Designing an antibody Fv against a DUF1344 protein

The target is a DUF1344 domain-containing protein from Chelativorans: MRTLLGAVALLAISAAPGFAEQVTDVIEDMNERANTLKLQDGSEYILPETFSLDTVKVGDTVVITYEQGEGGQKIATEVQLQR

The starting Fv, with VH and VL each numbered sequentially: VH: EVQLVESGGGLVQPGGSLRLSCSASGFTFSVSAMHWVRQVPGKGLVWISFTDGSGSKTAYADSVRGRFIISRDNAKNTLYLEMNNLRGEDTAVYYCARMQYTSSDWGQGTLVTVSS VL: DIQLTQSPDSLAVSLGERATINCKSSQSLLRENINLDLLNWYQQRPGQPPRLLIHWASSRASGVPDRFSGSGFGTDFTLTITSLQAEDVAIYYCQQTLKLPYTFGQGTKLEIK

Predicted structure:
Amino acid sequence: MRTLLGAVALLAISAAPGFAEQVTDVIEDMNERANTLKLQDGSEYILPETFSLDTVKVGDTVVITYEQGEGGQKIATEVQLQR
Amino acid sequence: EVQLVESGGGLVQPGGSLRLSCSASGFTFSVSAMHWVRQVPGKGLVWISFTDGSGSKTAYADSVRGRFIISRDNAKNTLYLEMNNLRGEDTAVYYCARMQYTSSDWGQGTLVTVSS
Amino acid sequence: DIQLTQSPDSLAVSLGERATINCKSSQSLLRENINLDLLNWYQQRPGQPPRLLIHWASSRASGVPDRFSGSGFGTDFTLTITSLQAEDVAIYYCQQTLKLPYTFGQGTKLEIK
């Protein structure tokens, strides 16, 4: 949970867990042991355990839905291959 | 190749101010969270602050909150640390760092000495 | 804040032998939604910035020799260096990235006996 900071209404609001952002970019590197994707912009995403890395490959364009954790860590909640 | 170069360190009297800069290259700066970590000579590493890629989210260690201000200029690929009301305990080498999951990149550090 | 305590504070090991460094966390470092321990190991050689050796307790960073390995989970973690070489003389730090403020262990100084 996270509406922890008391929700001054205008905030709409605090960075509660689950605020989702999206990025579209080309996969530059994959680390199957670490379960991560690195995009061409240099950003790195950790993937859910349930996601299969064998459904994508370096060079694919993907749409990643993600949340930001502590310290700007990026945690993917969904990865979609873009055709 | 990723490069981070800190500058702006030096000798300052207690109560003084100093601004550190960290010039970044070799990666897309504007999407990268950046951190400051300091190390008193001969001692361990202490995290002090971060900002996200946009500069809108920041956090500070308790020891510096209210005195230090992290900021960034994405047009110049530069991270800043404005240090105010400096104390002797702020004497340290200051590193800027990009901390990702599977890699981290650090500058060479810049020394700040706070001495009367 | 999450406290990390390393042991020993220093050790001396003969060339070619094994060095073992422990790190204990005041609370679990497991990020449950990804089932990974957010514990890193860094090497800092004299006069140099820190270098990431191990991320997520047991995964070697790119370019790190196989003689470095990490193990453990939850609150107890170990860095092992086999076949110790002269270039391994450094201070080693564990670091957690589960929660801000990120914290480091106090460091373990490794010397050649």

Every structure and outcome here is computed by prediction rather than measured.

Problem: VH D52 in CDR-H2 grazes target Q68, while VH T102 in CDR-H3 hydrogen-bonds to target E44 through both backbone and side chain. Determine whether predicted binding rises after VH D52T + VH T102S.

Solution: No, it falls, and the starting Fv remains the working design. No reliable pose emerges. Serine keeps the hydroxyl but lacks a methyl that may help it pack, though either mutation could be responsible.

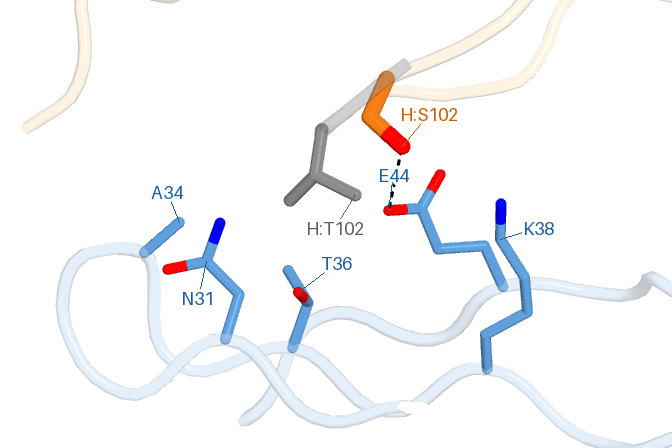
VH T102S near target T36, K38 and E44, with the old side chain gray, the new one orange and target residues blue. Only one of the repeated predictions is pictured each time, with dashes for its possible hydrogen bonds; the text goes by what most predictions agree on, which may be fewer bonds.

Problem: VL N35 in CDR-L1 hydrogen-bonds to target E49. Is the VL N35D variant predicted to bind more tightly than the working design?

Solution: No, about as tightly, so asparagine stays. Aspartate only brushes target E49, plausibly because like charges repel. The lost hydrogen bond seems to matter little.

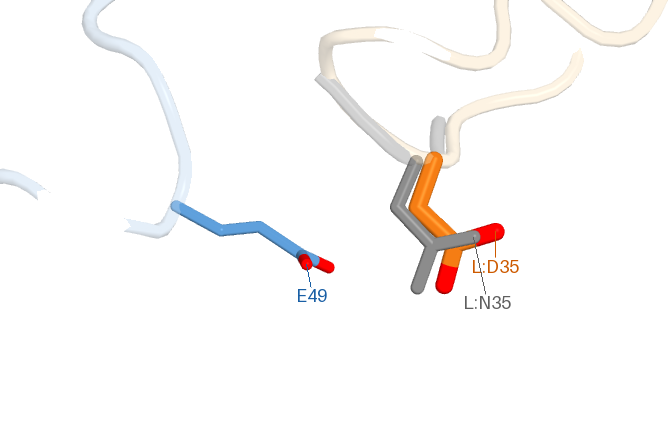
VL N35D beside target E49.

Problem: VL R31 in CDR-L1 hydrogen-bonds to target Q73. With VL R31L, is the binder expected to become less sticky?

Solution: Yes, less sticky in the prediction, and the mutation is dropped. Leucine cannot make that bond, but the pose is too uncertain to confirm the cause.

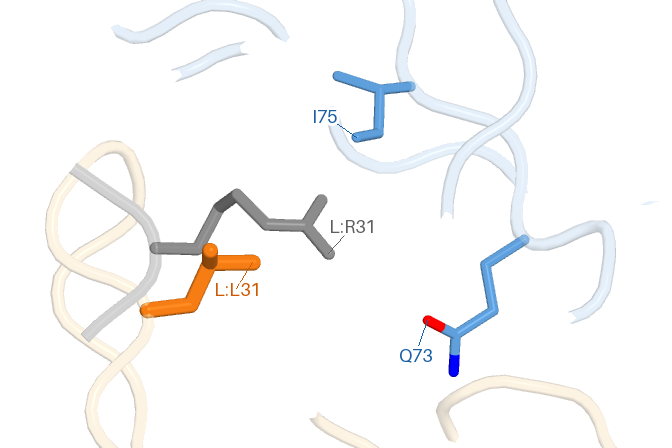
VL R31L near target Q73 and I75.

Problem: In CDR-L3, VL K99 skims target E70, while VL L100 bonds to it through the backbone and rests against target E70 and G71. Determine whether predicted binding rises after VL K99I + VL L100M.

Solution: No, it falls sharply, and neither is kept. The variant finds no dependable placement. Removing a positive charge near a glutamate may hurt, as may the more flexible methionine.

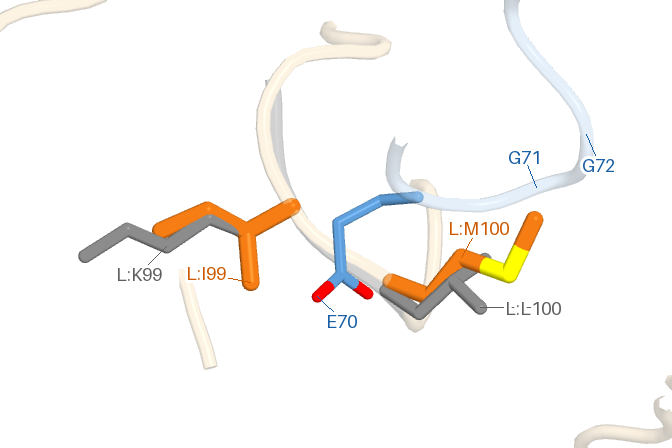
VL K99I + VL L100M, laid onto the working design's pose, near target E70, G71 and G72.

Problem: VH V31 in CDR-H1 touches target D41 and bonds through its backbone to target K74. VL W56 in CDR-L2 covers target A34, T36 and I46. Does VH V31W + VL W56N give tighter predicted binding?

Solution: No, far weaker, and the pair is discarded. With no trustworthy pose, we can only suspect that tryptophan crowds one site or that polar asparagine leaves a largely hydrophobic patch uncovered.

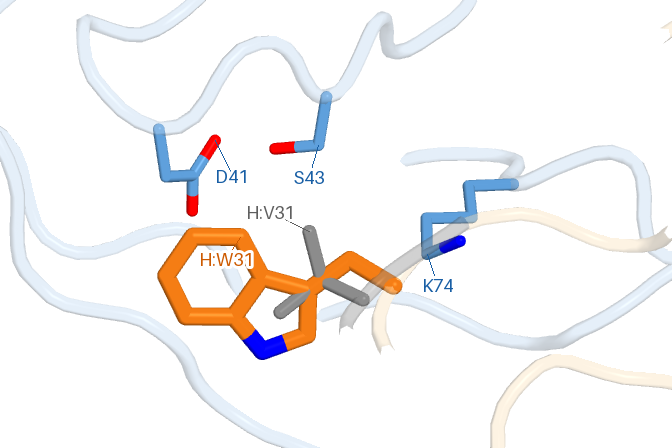
VH V31W near target D41, S43 and K74.

Problem: VH V31 still sits against target D41, and VL I34 in CDR-L1 against target I46. Can you tell whether VH V31I + VL I34L makes the modelled binder less sticky?

Solution: Yes, less sticky, so the working design stands. Both mutations are conservative, and no clear pose is available to explain the loss.

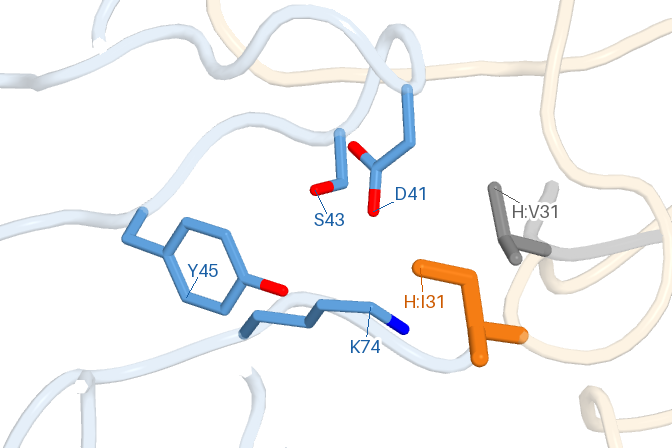
VH V31I near target D41, S43, Y45 and K74.

Problem: The side chain of VH V31 meets target D41 through packing alone. Determine whether predicted binding rises after VH V31H.

Solution: Yes, it rises greatly, and this becomes the working design. Histidine keeps the packing and hydrogen-bonds to target D41, while its backbone bonds to target S43 as well as K74. VH R98 also gains a bond to the target G42 backbone, and VH Y101 reaches target Y45. Giving the carboxylate a polar partner probably drives the gain.

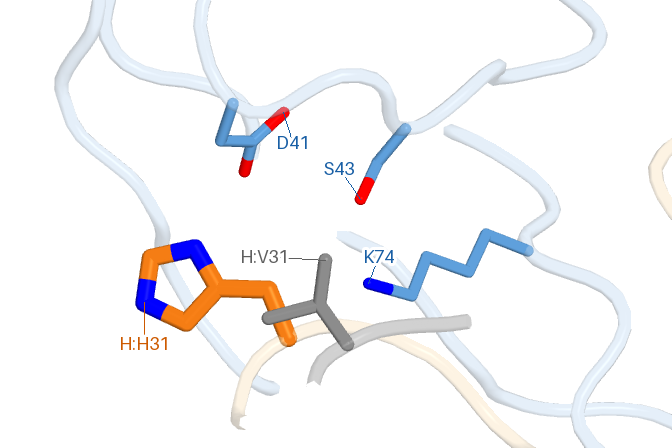
VH V31H near target D41, S43 and K74.

Problem: VL R31 hydrogen-bonds to target Q73 in this background too. Is the VL R31L variant predicted to bind more tightly than the new working design?

Solution: No, less tightly, and arginine stays. Leucine settles against target I75 and other VL contacts form, but VH T28 loses its bond to target D41 and VH H35 lets go of target G71. The Fv may shift toward VL contacts at the expense of VH.

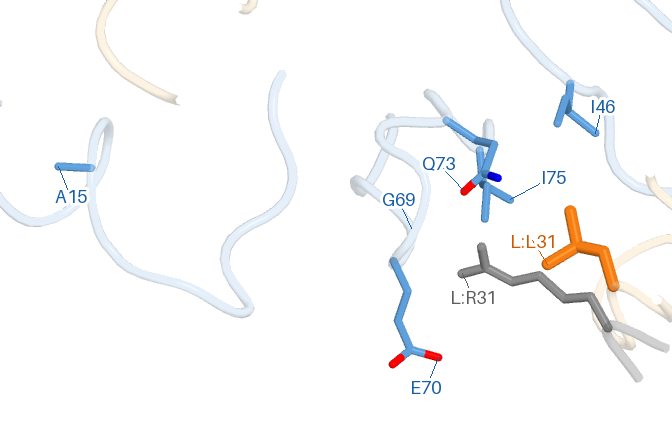
VL R31L near target I46, Q73 and I75.

Problem: VH T28 in CDR-H1 lies against target D41, and their backbones share a hydrogen bond. With VH T28S, does the modelled binder become less sticky?

Solution: Yes, much less sticky, so threonine is retained. Serine preserves both contacts, yet VH H31 loses its packing against target D41, and VH Y101 against target Y45 and K74. Threonine's methyl may help seat the surrounding loops.

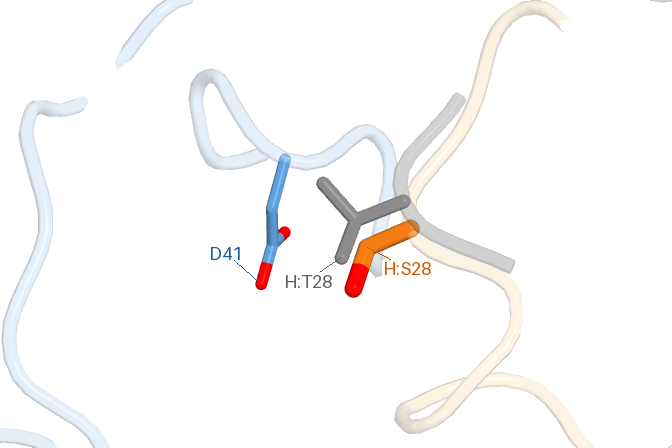
VH T28S beside target D41.

Problem: VH Y101 in CDR-H3 nestles among target E44, Y45, I46, Q73 and K74, bonding to the K74 backbone and, through its own backbone, to E44. Determine whether predicted binding rises after VH Y101W.

Solution: Yes, it rises, and the mutation is carried forward. Tryptophan keeps those contacts and adds target I75. Its larger ring probably fills the site better while still donating a hydrogen bond. That appears to outweigh VL R31 and VL Y102 losing their bonds to target Q73, and VL W56 leaving target T36.

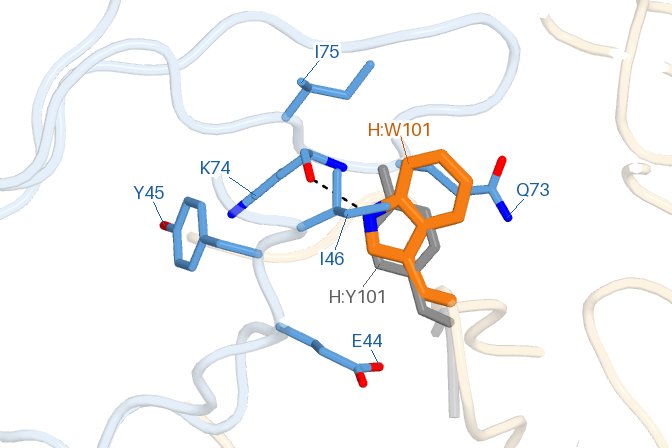
VH Y101W among target E44, Y45, I46, Q73, K74 and I75.

Problem: VH F50 in CDR-H2 rests on target G71. VH Q100 in CDR-H3 lies along target S43 and E44, bonding to the backbone of target G42 and E44. Does VH F50T + VH Q100S give tighter predicted binding?

Solution: No, weaker, and both are set aside. The shorter side chains hardly reach the target, and CDR-L3 loses contacts with target E70 and G71. Lost reach is a likely cause, though this round cannot apportion it.

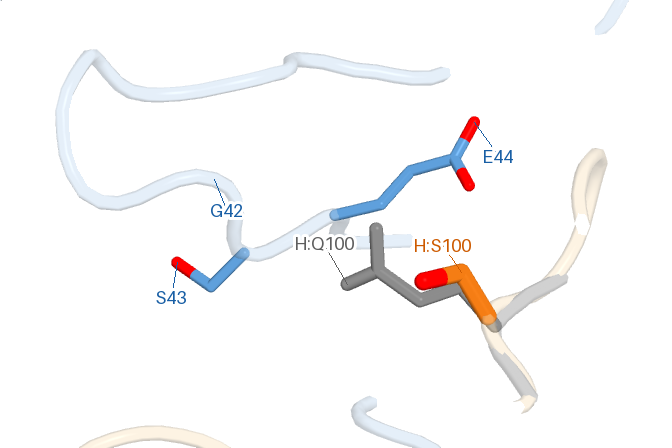
VH Q100S near target G42, S43 and E44.

Problem: VH T28 and VH H31 both touch and hydrogen-bond to target D41. With VH T28N + VH H31V, is the binder expected to become less sticky?

Solution: Yes, it is predicted to be less sticky, and neither is adopted. Asparagine keeps threonine's contacts, but valine gives up the side-chain bond to target D41, and VH Q100 slips off target S43. The earlier VH V31H round suggests that losing histidine is the main cost.

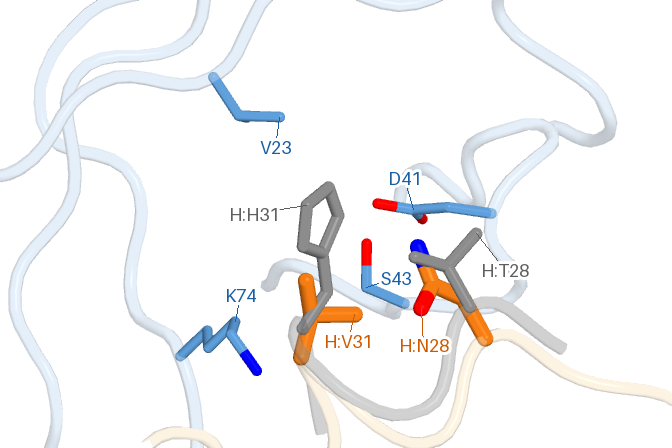
VH T28N + VH H31V near target V23, D41, S43 and K74.

Problem: VH F50 contacts target G71, and VL W56 now covers target A34 and I46. Determine whether predicted binding rises after VH F50Y + VL W56F.

Solution: Yes, it rises, and both join the working design. Each new ring keeps its predecessor's partners, and VL R31 regains its bond to target Q73. A subtly better aromatic fit is plausible, but neither mutation can be credited alone.

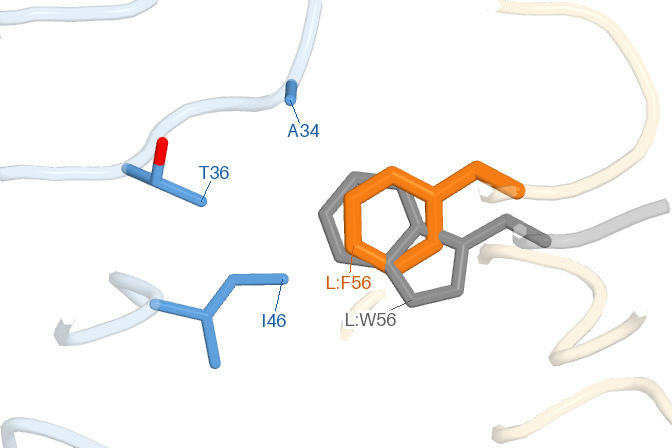
VL W56F near target A34, T36 and I46.

Problem: VL L98 in CDR-L3 makes only glancing contact with target E70. Is the VL L98D variant predicted to bind more tightly than the working design?

Solution: No, about as tightly, so leucine remains. Aspartate finds no steady partner, suggesting a peripheral position. VL N35 gains a bond to target E49 while VL L100 loses one to target E70.

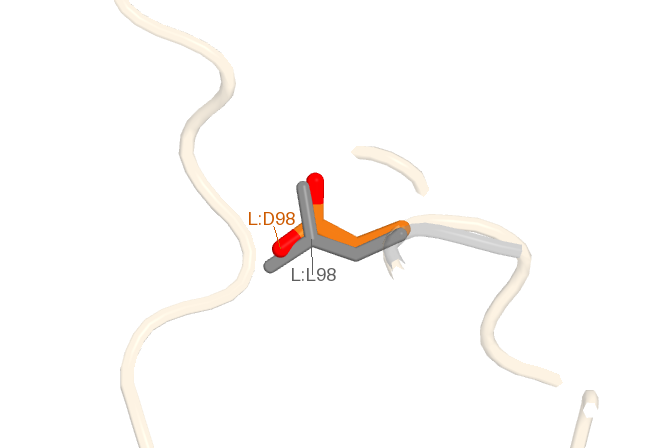
VL L98D, with no target residue near enough to be drawn.

Problem: VH W101 spans target E44 to I46 and Q73 to I75. Can you tell whether VH W101R makes the modelled binder less sticky?

Solution: Yes, far less sticky, and tryptophan stays. Arginine hydrogen-bonds to target Q73, but its packing shrinks to target I46 and Q73, and the bond to the target K74 backbone disappears. A slender, charged chain apparently cannot replace a broad ring here.

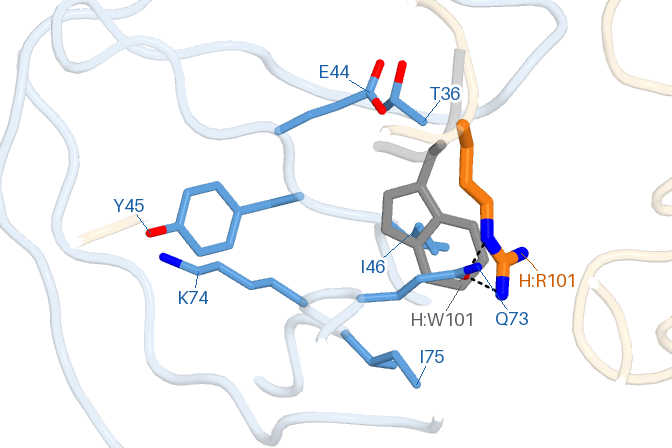
VH W101R among target E44, Y45, I46, Q73, K74 and I75.

Problem: VH D52 scarcely meets target Q68, and VL I34 leans on target I46. Determine whether predicted binding rises after VH D52F + VL I34M.

Solution: No, it stays roughly flat, and the pair is left behind. Phenylalanine packs against target Q68 and G72, and methionine holds target I46. However, VL R31 and VL T97 lose bonds to target Q73, and VL L100 leaves target G71, so gains and losses may cancel.

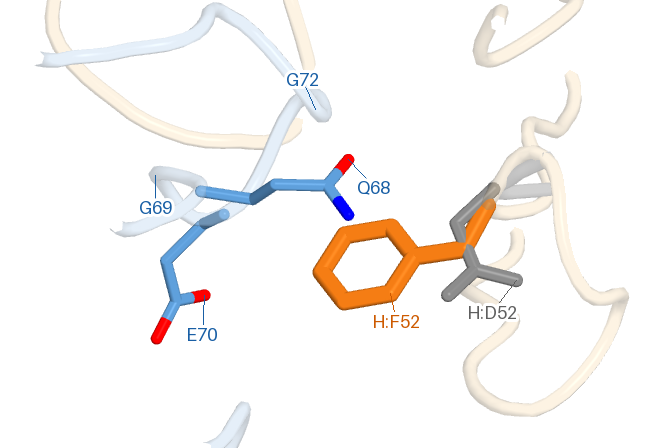
VH D52F near target Q68, G69, E70 and G72.

Problem: VH A33 in CDR-H1 sits against target G72. Is the VH A33L variant predicted to bind more tightly?

Solution: No, far less tightly, so alanine is kept. Leucine still touches target G72, but VH H35 loses its bond and packing with target G71, and VL R31 its bond to target Q73. The extra bulk probably pushes this glycine-rich turn away.

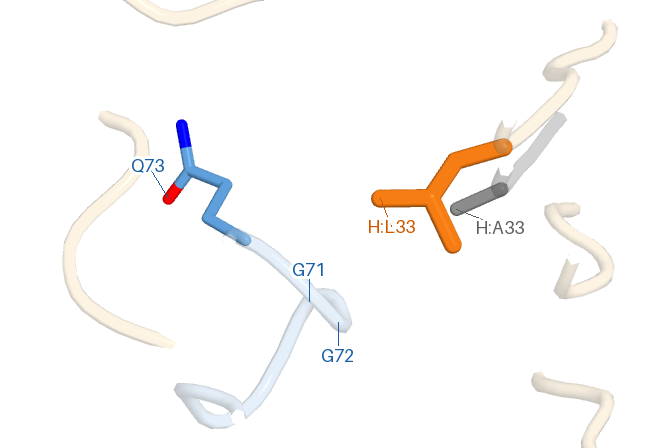
VH A33L near target G71, G72 and Q73.

Problem: VH Q100 bonds to the backbone of target G42 and E44 and also touches target S43. With VH Q100L, does the modelled binder become less sticky?

Solution: No, about equally sticky, and the working design is unchanged. Leucine retains only packing against target E44. Glutamine's bonds thus seem dispensable, perhaps provided a side chain larger than serine fills the space.

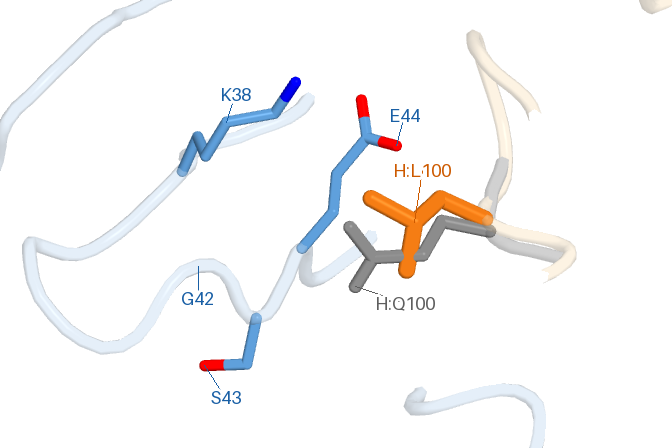
VH Q100L near target K38, G42, S43 and E44.

The best design carries VH V31H + VH F50Y + VH Y101W + VL W56F and is predicted to bind far better than the start: VH: EVQLVESGGGLVQPGGSLRLSCSASGFTFSHSAMHWVRQVPGKGLVWISYTDGSGSKTAYADSVRGRFIISRDNAKNTLYLEMNNLRGEDTAVYYCARMQWTSSDWGQGTLVTVSS VL: DIQLTQSPDSLAVSLGERATINCKSSQSLLRENINLDLLNWYQQRPGQPPRLLIHFASSRASGVPDRFSGSGFGTDFTLTITSLQAEDVAIYYCQQTLKLPYTFGQGTKLEIK

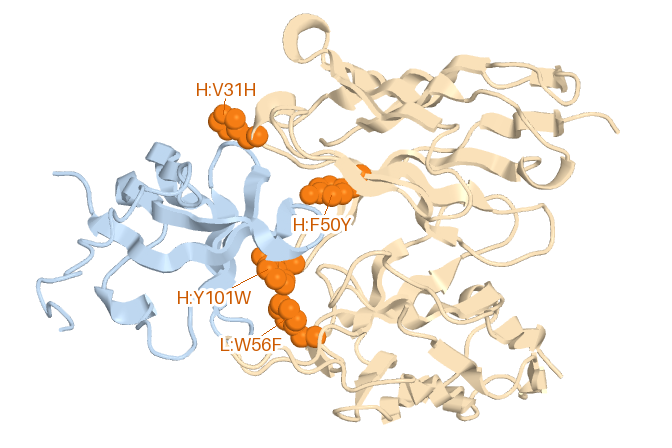
The final complex, with the target pale blue, the binder pale orange and the side chains that differ from the start as orange spheres.

What, then, does this target want? The predictions favor a broad aromatic at VH 101, tryptophan being the best tried, bridging the target strands that carry I46 and K74. At target D41 they favor histidine as a hydrogen-bonding partner at VH 31, supported by threonine at VH 28. Around target G71 to Q73 they favor a small alanine at VH 33, an undisturbed VH H35 and arginine at VL 31. Tyrosine at VH 50 and phenylalanine at VL 56 are favored as a pair.

Predicted binding tolerates the single mutations tried at VL 35, VL 98 and VH 100. It suffers from bulk at VH 33, serine at VH 28, arginine at VH 101, leucine at VL 31 and the pair VL K99I + VL L100M. Even a mutation that keeps its own contacts can lower predicted binding, apparently by unseating its neighbors.